Designing a minibinder against a bacterial ArsR-type helix-turn-helix protein

The target is a bacterial protein containing an ArsR-type helix-turn-helix domain, a fold common in transcriptional regulators. The site brings together a mostly helical stretch near its N-terminus and the end of a helix near its C-terminus. Every structure and outcome here comes from computer prediction, and none is a laboratory measurement.

Target sequence: MKNPARAAALFHALADQTRLDILDELRGGECCVCELTDHLQAGQSRLSFHLKVLKDAGVIVDRRDGRWMYYSLNTDVIEELSGLVESFRLQKRSRRAASCG

The starting binder, 82 residues long: SLAEMSFDELMKRLRESEDVDEIIDISLQLIIKGLQSGEDAIRRLRRLHRVLFRIAKRMRSERLDRLAMVVNATINIVEEEQ

Modelled complex:
């Protein structure tokens, strides 16, 4: 990862149990606010706060369809997050290939 | 599991570890737990940054240096919120 501020923003967006529960619900596909409220047993205003945090970080996207707001995972950002975590774990500079002895 | 350990338990394990990959896994958990610490978040993340910076320097690990920079950036975000 070349941008530590971007990595930090993603970790911040994900560091809340309610936001993680929202993302888990969205794994099954797009949801409206009503479905999220019902499934998560959460107040709509509290949920709207968390949805805004996730949206501002780019982790979810919204679309309006008439009176309904729908949310879905941003797969590009989910892939970005996966690559970020892997970049810390998979520093493959093989010391065995450099074994001179 | 690491997710079930307290911040202080993870910090102790972080200081004892000699395995870069384990240090990375512990540090990622500590970032999340620090962010979830409310009023303690900045204090805990600064403690993590100091310890991780020392470990990264001692082990000469570029990956740990980059992770320390992420912790510092995380502190900045929390400071702007508070």
């Amino acid at each position: 990862m070349k941008n530590p501020a971007r990595a930090a923003a993603l970790f911040h967006a994900l560091a809340d149990q309610t936001r993680l529960d929202i993302l888990d619900e969205l794994r099954g596909g797009e949801c409206c606010v009503c479905e999220l409220t019902d499934h998560l047993q959460a107040g709509q205003s509290r949920l709207s706060f968390h949805l805004k945090v996730l949206k501002d970080a780019g982790v979810i996207v919204d679309r309006r369809d008439g009176r309904w707001m729908y949310y879905s995972l941003n797969t590009d950002v989910i892939e970005e997050l996966s690559g970020l975590v892997e970049s810390f774990r998979l520093q493959k500079r093989s010391r065995r290939a450099a074994s001179c002895g | 599991s690491l997710a079930e350990m307290s911040f202080d338990e993870l910090m102790k394990r972080l200081r004892e570890s000699e395995d870069v990959d384990e240090i990375i896994d512990i540090s990622l958990q500590l970032i999340i737990k620090g962010l979830q610490s409310g009023e303690d978040a900045i204090r805990r993340l600064r403690r993590l940054h100091r310890v991780l910076f020392r470990i990264a320097k001692r082990m000469r690990s570029e990956r740990l240096d980059r992770l320390a920079m992420v912790v510092n950036a995380t502190i900045n975000i929390v400071e702007e919120e508070q």

The binder uses its helices 2 and 4. On helix 2, I24 rests against target F88, D25 forms a salt bridge with target R89, and L28, I31, I32 and L35 gather around target F11, with the binder also reaching H12 and A15. On helix 4, R63 and L67 meet target F88, while M69, V70, A73 and I77 lie along the target from P4 to H12. Binder E81 hydrogen-bonds to that histidine. Each round mutates the best design so far and is compared with it.

Round 1. L28->F together with A73->E comes out ahead in the prediction. On helix 2, L28 touches target F11, whereas the phenylalanine reaches both F11 and F88, plausibly tying the two parts of the site together through aromatic contact. On helix 4, the longer glutamate keeps the alanine's contact with target P4 and adds A5. Binder I32 loses touch with F11. The gain can't be assigned to either mutation alone, and both are carried forward.

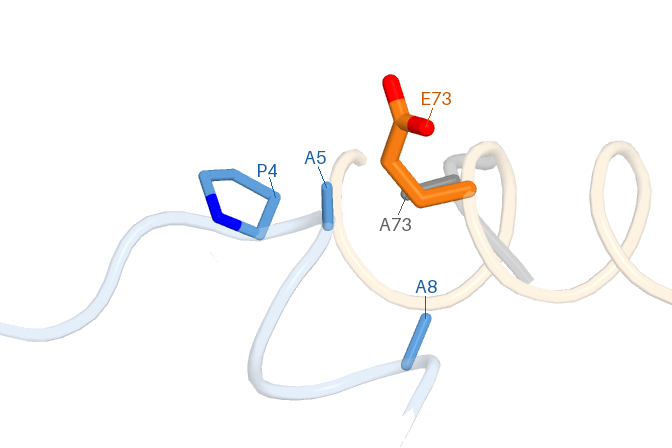
A73->E beside target P4, A5 and A8, with the old side chain in gray, the new one in orange and target residues in blue. Throughout, dashed lines are the polar contacts of just the one model drawn; the text goes by what most predictions agree on, which may be fewer bonds.

Round 2. L35->P with E81->N gives a large predicted loss. Binder L35 covers target F11, H12 and A15, and E81 hydrogen-bonds to H12, so both mutations affect the same end of the site. The variant can't be placed reliably on the target, leaving no new contacts to read. Proline tends to disrupt a helix, and asparagine may be too short to reach the histidine; either could be responsible.

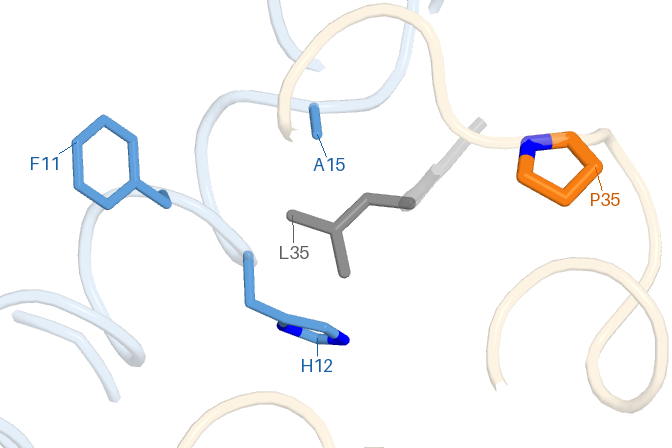
L35->P near target F11, H12 and A15, with the variant overlaid on the earlier design's pose.

Round 3. With I24->F, the design is expected to be a much weaker binder. The isoleucine on helix 2 sits against target F88, and with phenylalanine there the complex becomes uncertain. Another aromatic ring might seem a natural partner, but binder F28, R63 and L67 already surround F88. My reading is that there isn't room for it.

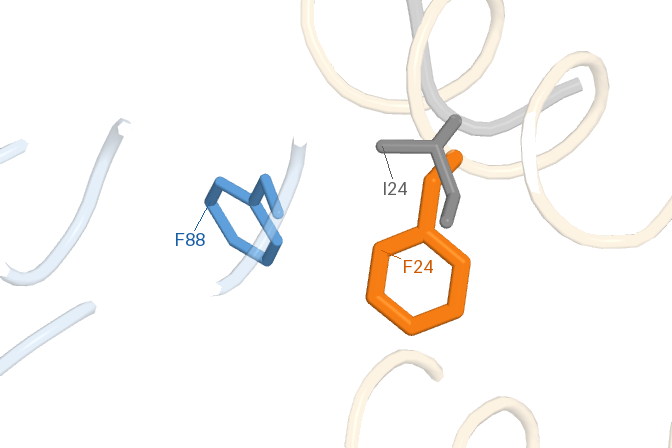
I24->F next to target F88.

Round 4. T74->I and E81->Q, both on helix 4, come out far behind in the prediction. Binder T74 only grazes target A8, while E81 holds the hydrogen bond to H12. No dependable binding arrangement emerges for the pair. Glutamine keeps glutamate's length and can still hydrogen-bond, so the missing charge may matter, but the bulkier, nonpolar isoleucine could just as well be the trouble.

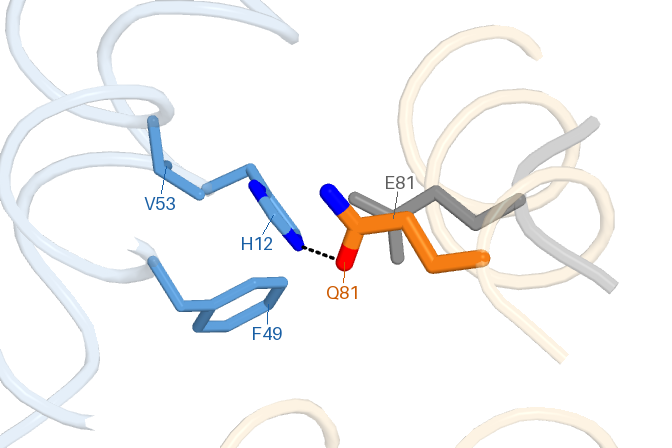
E81->Q with target H12, F49 and V53.

Round 5. For F28->W plus E81->K, the predicted effect is strongly negative. Binder F28 spans target F11 and F88, and tryptophan asks that space to take a larger double ring. Lysine reverses the charge of the binder's hydrogen-bonding partner for target H12. Both are plausible problems, and without a trustworthy model of the variant's interface they can't be told apart.

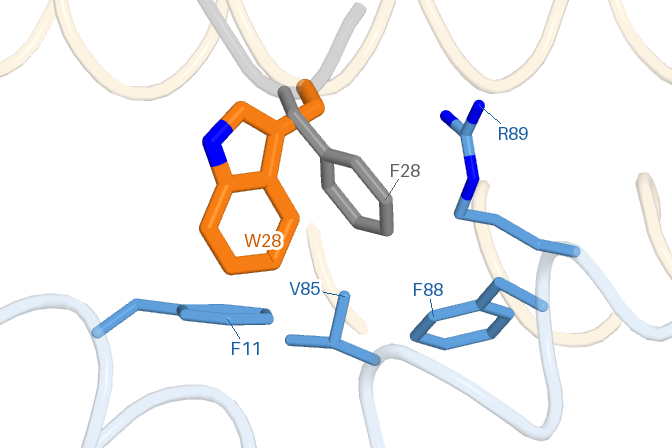
F28->W among target F11, V85, F88 and R89.

Round 6. Combining E73->I with I77->H produces a large predicted loss. These residues sit a turn apart on helix 4, with E73 against target P4 and A5, and I77 across A8, A9 and H12. The prediction no longer settles on a position for the binder. A polar histidine may be a poor cover for two alanines, though losing the glutamate could also contribute.

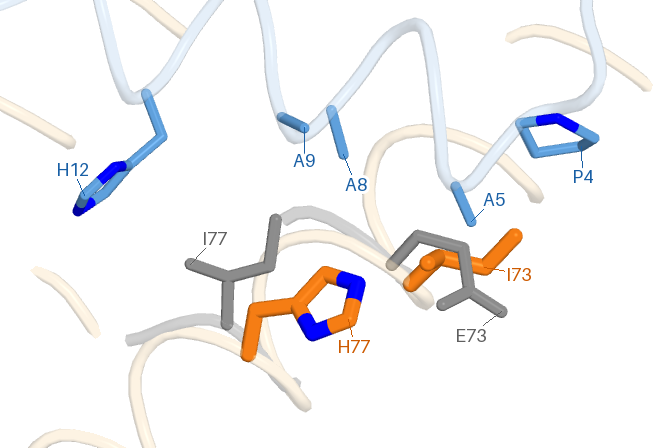
I77->H and E73->I, superimposed on the earlier design's pose, with target P4, A5, A8, A9 and H12.

Round 7. V70->F falls far behind in the prediction. The valine on helix 4 nestles against target P4, A7 and F11, and the phenylalanine variant has no convincing docked arrangement. Small target residues such as alanine let a partner helix approach closely, so a large ring here probably holds the two surfaces apart.

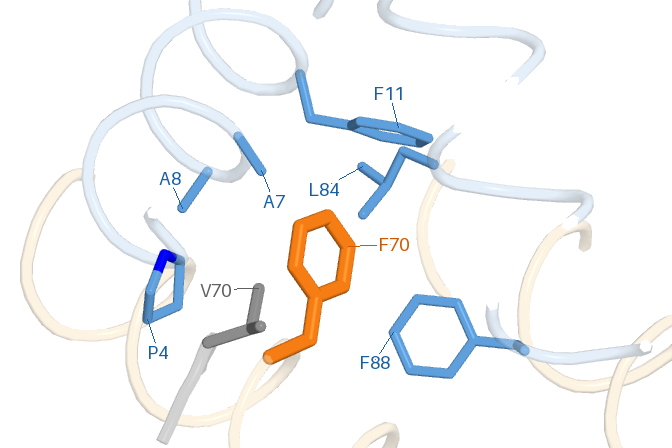
V70->F among target P4, A7, A8, F11, L84 and F88.

Round 8. D25->I with L67->I is expected to make a much weaker binder. The first mutation removes the acid on helix 2 that pairs with target R89. The second reshapes a helix 4 residue lying against target F88, moving its branch point closer to the backbone. The resulting complex is too uncertain to interpret, so the lost salt bridge is a suspect rather than an established cause.

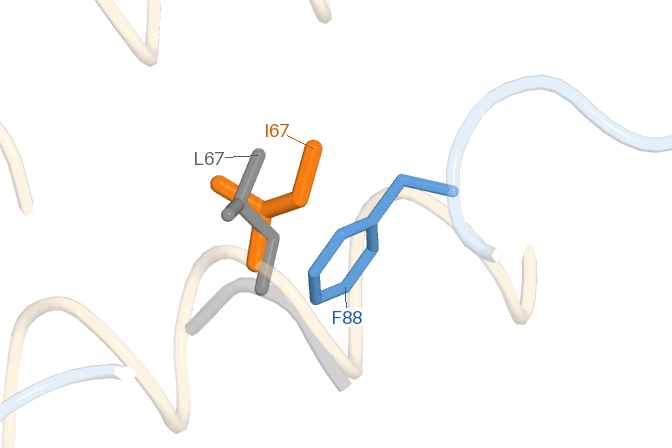
L67->I beside target F88.

Round 9. The predicted effect of D25->S and E81->A is also strongly negative. This takes away the binder's acidic partners for target R89 and H12, at opposite ends of the site. Serine can't form a salt bridge and alanine has no side chain group to hydrogen-bond, which may be why the variant finds no reliable placement. The share due to each is unknown.

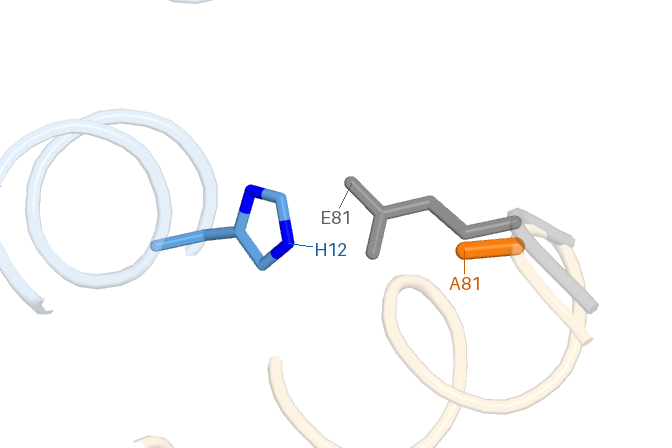
E81->A beside target H12.

Round 10. V70->Y brings a large predicted loss. The valine's fit against target P4, A7 and F11 gives way to an ill-defined complex. Tyrosine offers a hydroxyl that phenylalanine lacks, yet it fares poorly too. What the two share is a bulky ring, which supports the idea that this spot is short of space.

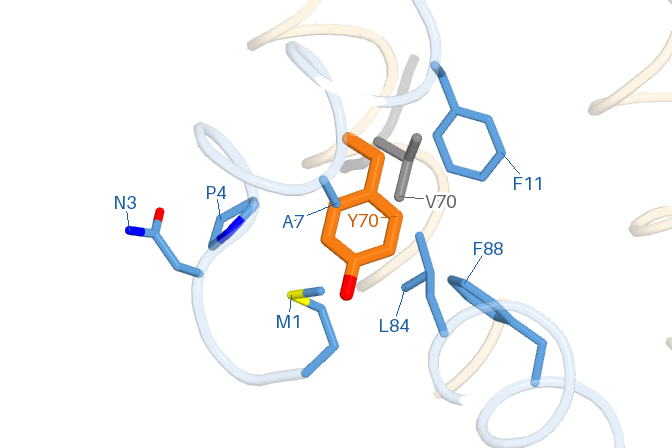
V70->Y with nearby target residues including P4, A7, F11 and F88.

Round 11. F28->Q comes out far behind in the prediction. The binder's ring between target F11 and F88 becomes a flexible polar amide, and the binding mode is no longer clear. Glutamine offers less nonpolar surface and needs hydrogen-bond partners that the two phenylalanines can't readily supply. As a lone mutation, it shows that the prediction is sensitive to position 28 itself.

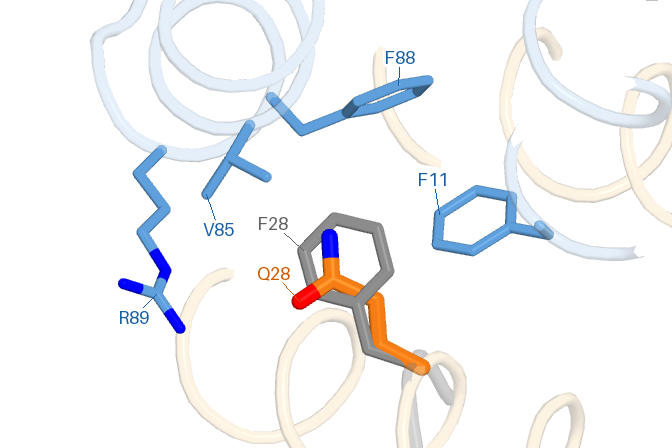
F28->Q, overlaid on the earlier design's pose, with target F11, V85, F88 and R89.

Round 12. With F28->V, a much weaker binder is again expected. Valine keeps the position hydrophobic, but this variant can't be docked with any certainty either. It is probably too short to span target F11 and F88 as the ring does. Together with the glutamine result, this suggests that position 28 needs reach as well as nonpolar character.

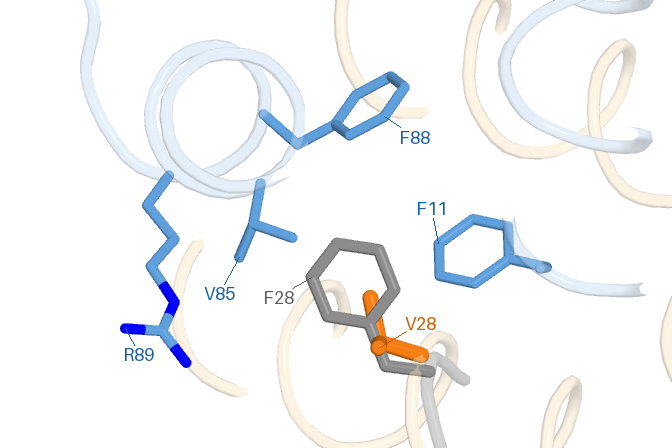
F28->V among target F11, V85, F88 and R89.

Round 13. D21->I yields a predicted gain. The aspartate on helix 2 makes only glancing contact with target R89, whereas isoleucine lies against it. Removing an acid near an arginine may look unpromising, but arginine also has a hydrocarbon stem that a nonpolar side chain can cover, and binder D25 remains to pair with the charge. That may explain the gain, which comes even though binder R66 loses a hydrogen bond to the backbone of target S87. I21 is kept.

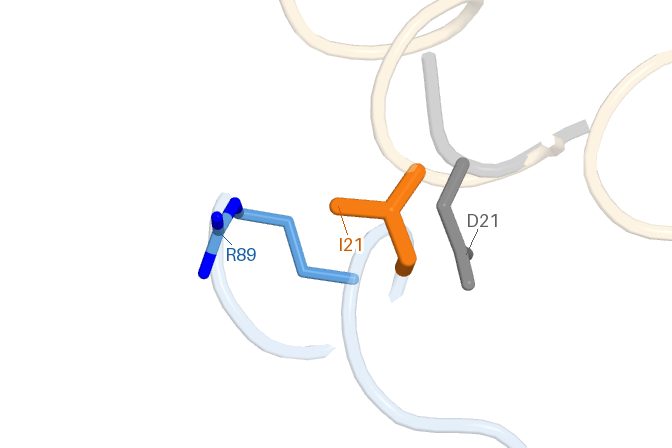
D21->I next to target R89.

Round 14. The predicted effect of L67->P is heavily negative. The leucine rests on target F88 from helix 4, and the proline variant lacks a credible bound structure. Proline has less reach and no backbone NH for the helix's hydrogen bonds, so it probably both gives up the contact and distorts the helix that carries neighboring binder R63 and V70.

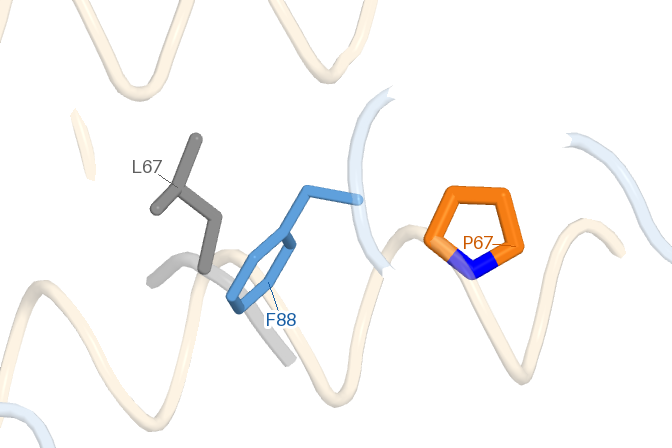
L67->P near target F88, with the variant superimposed on the earlier design's pose.

Round 15. E73->K comes out behind in the prediction. Lysine touches target P4 and A5 just as glutamate does, so the contacts don't explain the difference. Charge is a possible reason, since the target's N-terminal stretch includes K2 and R6 and may prefer an acidic neighbor, although no salt bridge from binder E73 is seen.

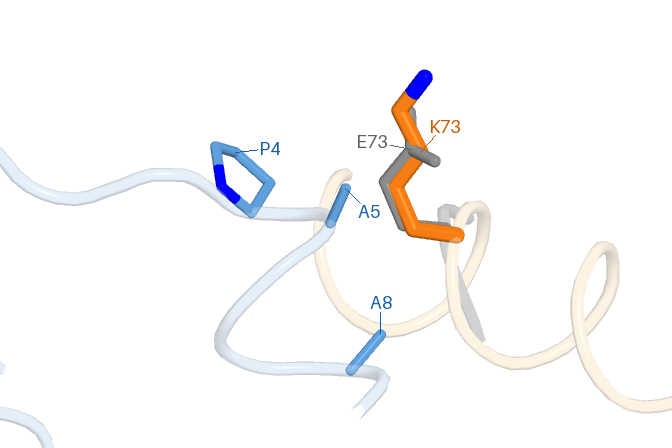
E73->K beside target P4, A5 and A8.

Round 16. Making I24->V gives what is expected to be a stronger binder. Valine is one methylene smaller and still touches target F88, so no new contact accounts for the gain. Given the large predicted loss with phenylalanine here, a reasonable inference is that the space is tight and a smaller side chain lets helix 2 settle more comfortably. V24 joins the best design so far.

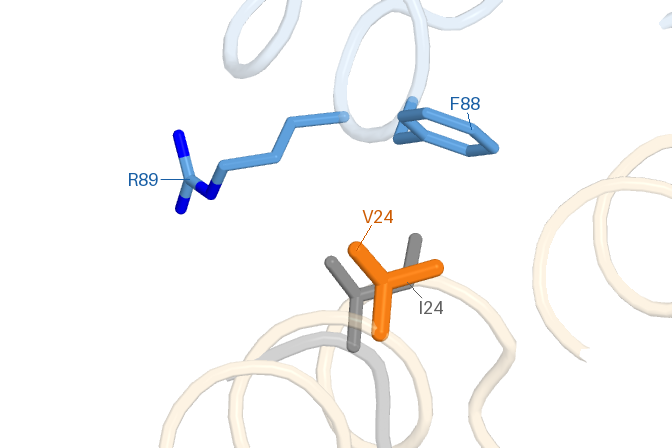
I24->V with target F88 and R89.

Round 17. L35->Q leaves the prediction essentially level. Glutamine keeps the leucine's contacts with target H12 and A15 and adds a hydrogen bond to H12, but no longer reaches F11. Elsewhere, binder I31 also loses F11, while binder R66 picks up target F88 and binder V70 picks up target A8. The new interactions seem roughly to offset the lost cover on F11, and the leucine stays.

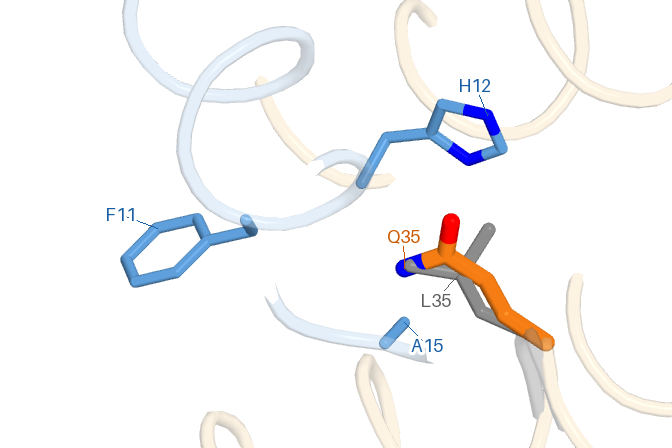
L35->Q beside target F11, H12 and A15.

Round 18. I21->A with R63->M results in a large predicted loss. Alanine gives up the isoleucine's contact with target R89 and only brushes K92. On helix 4, methionine still touches target F88 and reaches Q91, but it can't make the arginine's hydrogen bonds to the backbone of F88 and L90. Binder F28 also loses contact with target V85. Both mutations appear to loosen the hold on the C-terminal part of the site, and their effects can't be separated.

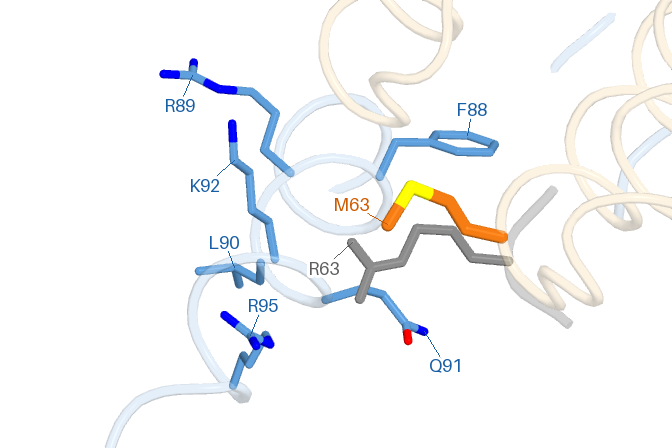
R63->M with target residues including F88, R89, L90 and Q91.

The best design overall is the one from round 16, carrying D21->I, I24->V, L28->F and A73->E. It comes out far ahead of the starting design in the prediction, and its interface is modelled with confidence.

Final sequence: SLAEMSFDELMKRLRESEDVIEIVDISFQLIIKGLQSGEDAIRRLRRLHRVLFRIAKRMRSERLDRLAMVVNETINIVEEEQ

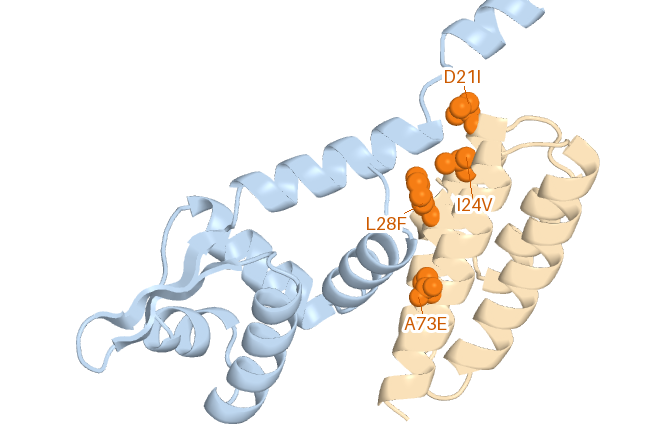
The whole final complex, with the target in pale blue, the binder in pale orange and the side chains that differ from the start as orange spheres.

So what does this target want? The predictions favor a closely fitted hydrophobic center over target F11 and F88. Binder position 28 does best with phenylalanine, which in the final model touches both rings as well as V85 and R89. Positions 24 and 70 favor compact nonpolar side chains, with valine the best of those tried at each. L67 against target F88, I31 against F11, and I77 across A8, A9 and H12 complete the nonpolar surface. Position 35 accepts either leucine or a glutamine that hydrogen-bonds to target H12.

Around the edges, the predictions favor isoleucine at binder position 21 against target R89, and glutamate over lysine at 73. The favored design also keeps D25 paired with target R89, R63 hydrogen-bonded to the backbone of target F88 and L90, and E81 hydrogen-bonded to target H12. Those polar residues look worth preserving, but each is only ever changed alongside another mutation, so their individual importance is uncertain.

The predictions disfavor aromatic rings at binder positions 24 and 70, a small or polar residue at 28, and proline in the interface helices, most clearly at 67. On this site, a side chain that fits the available space appears to count for more than one that is simply larger.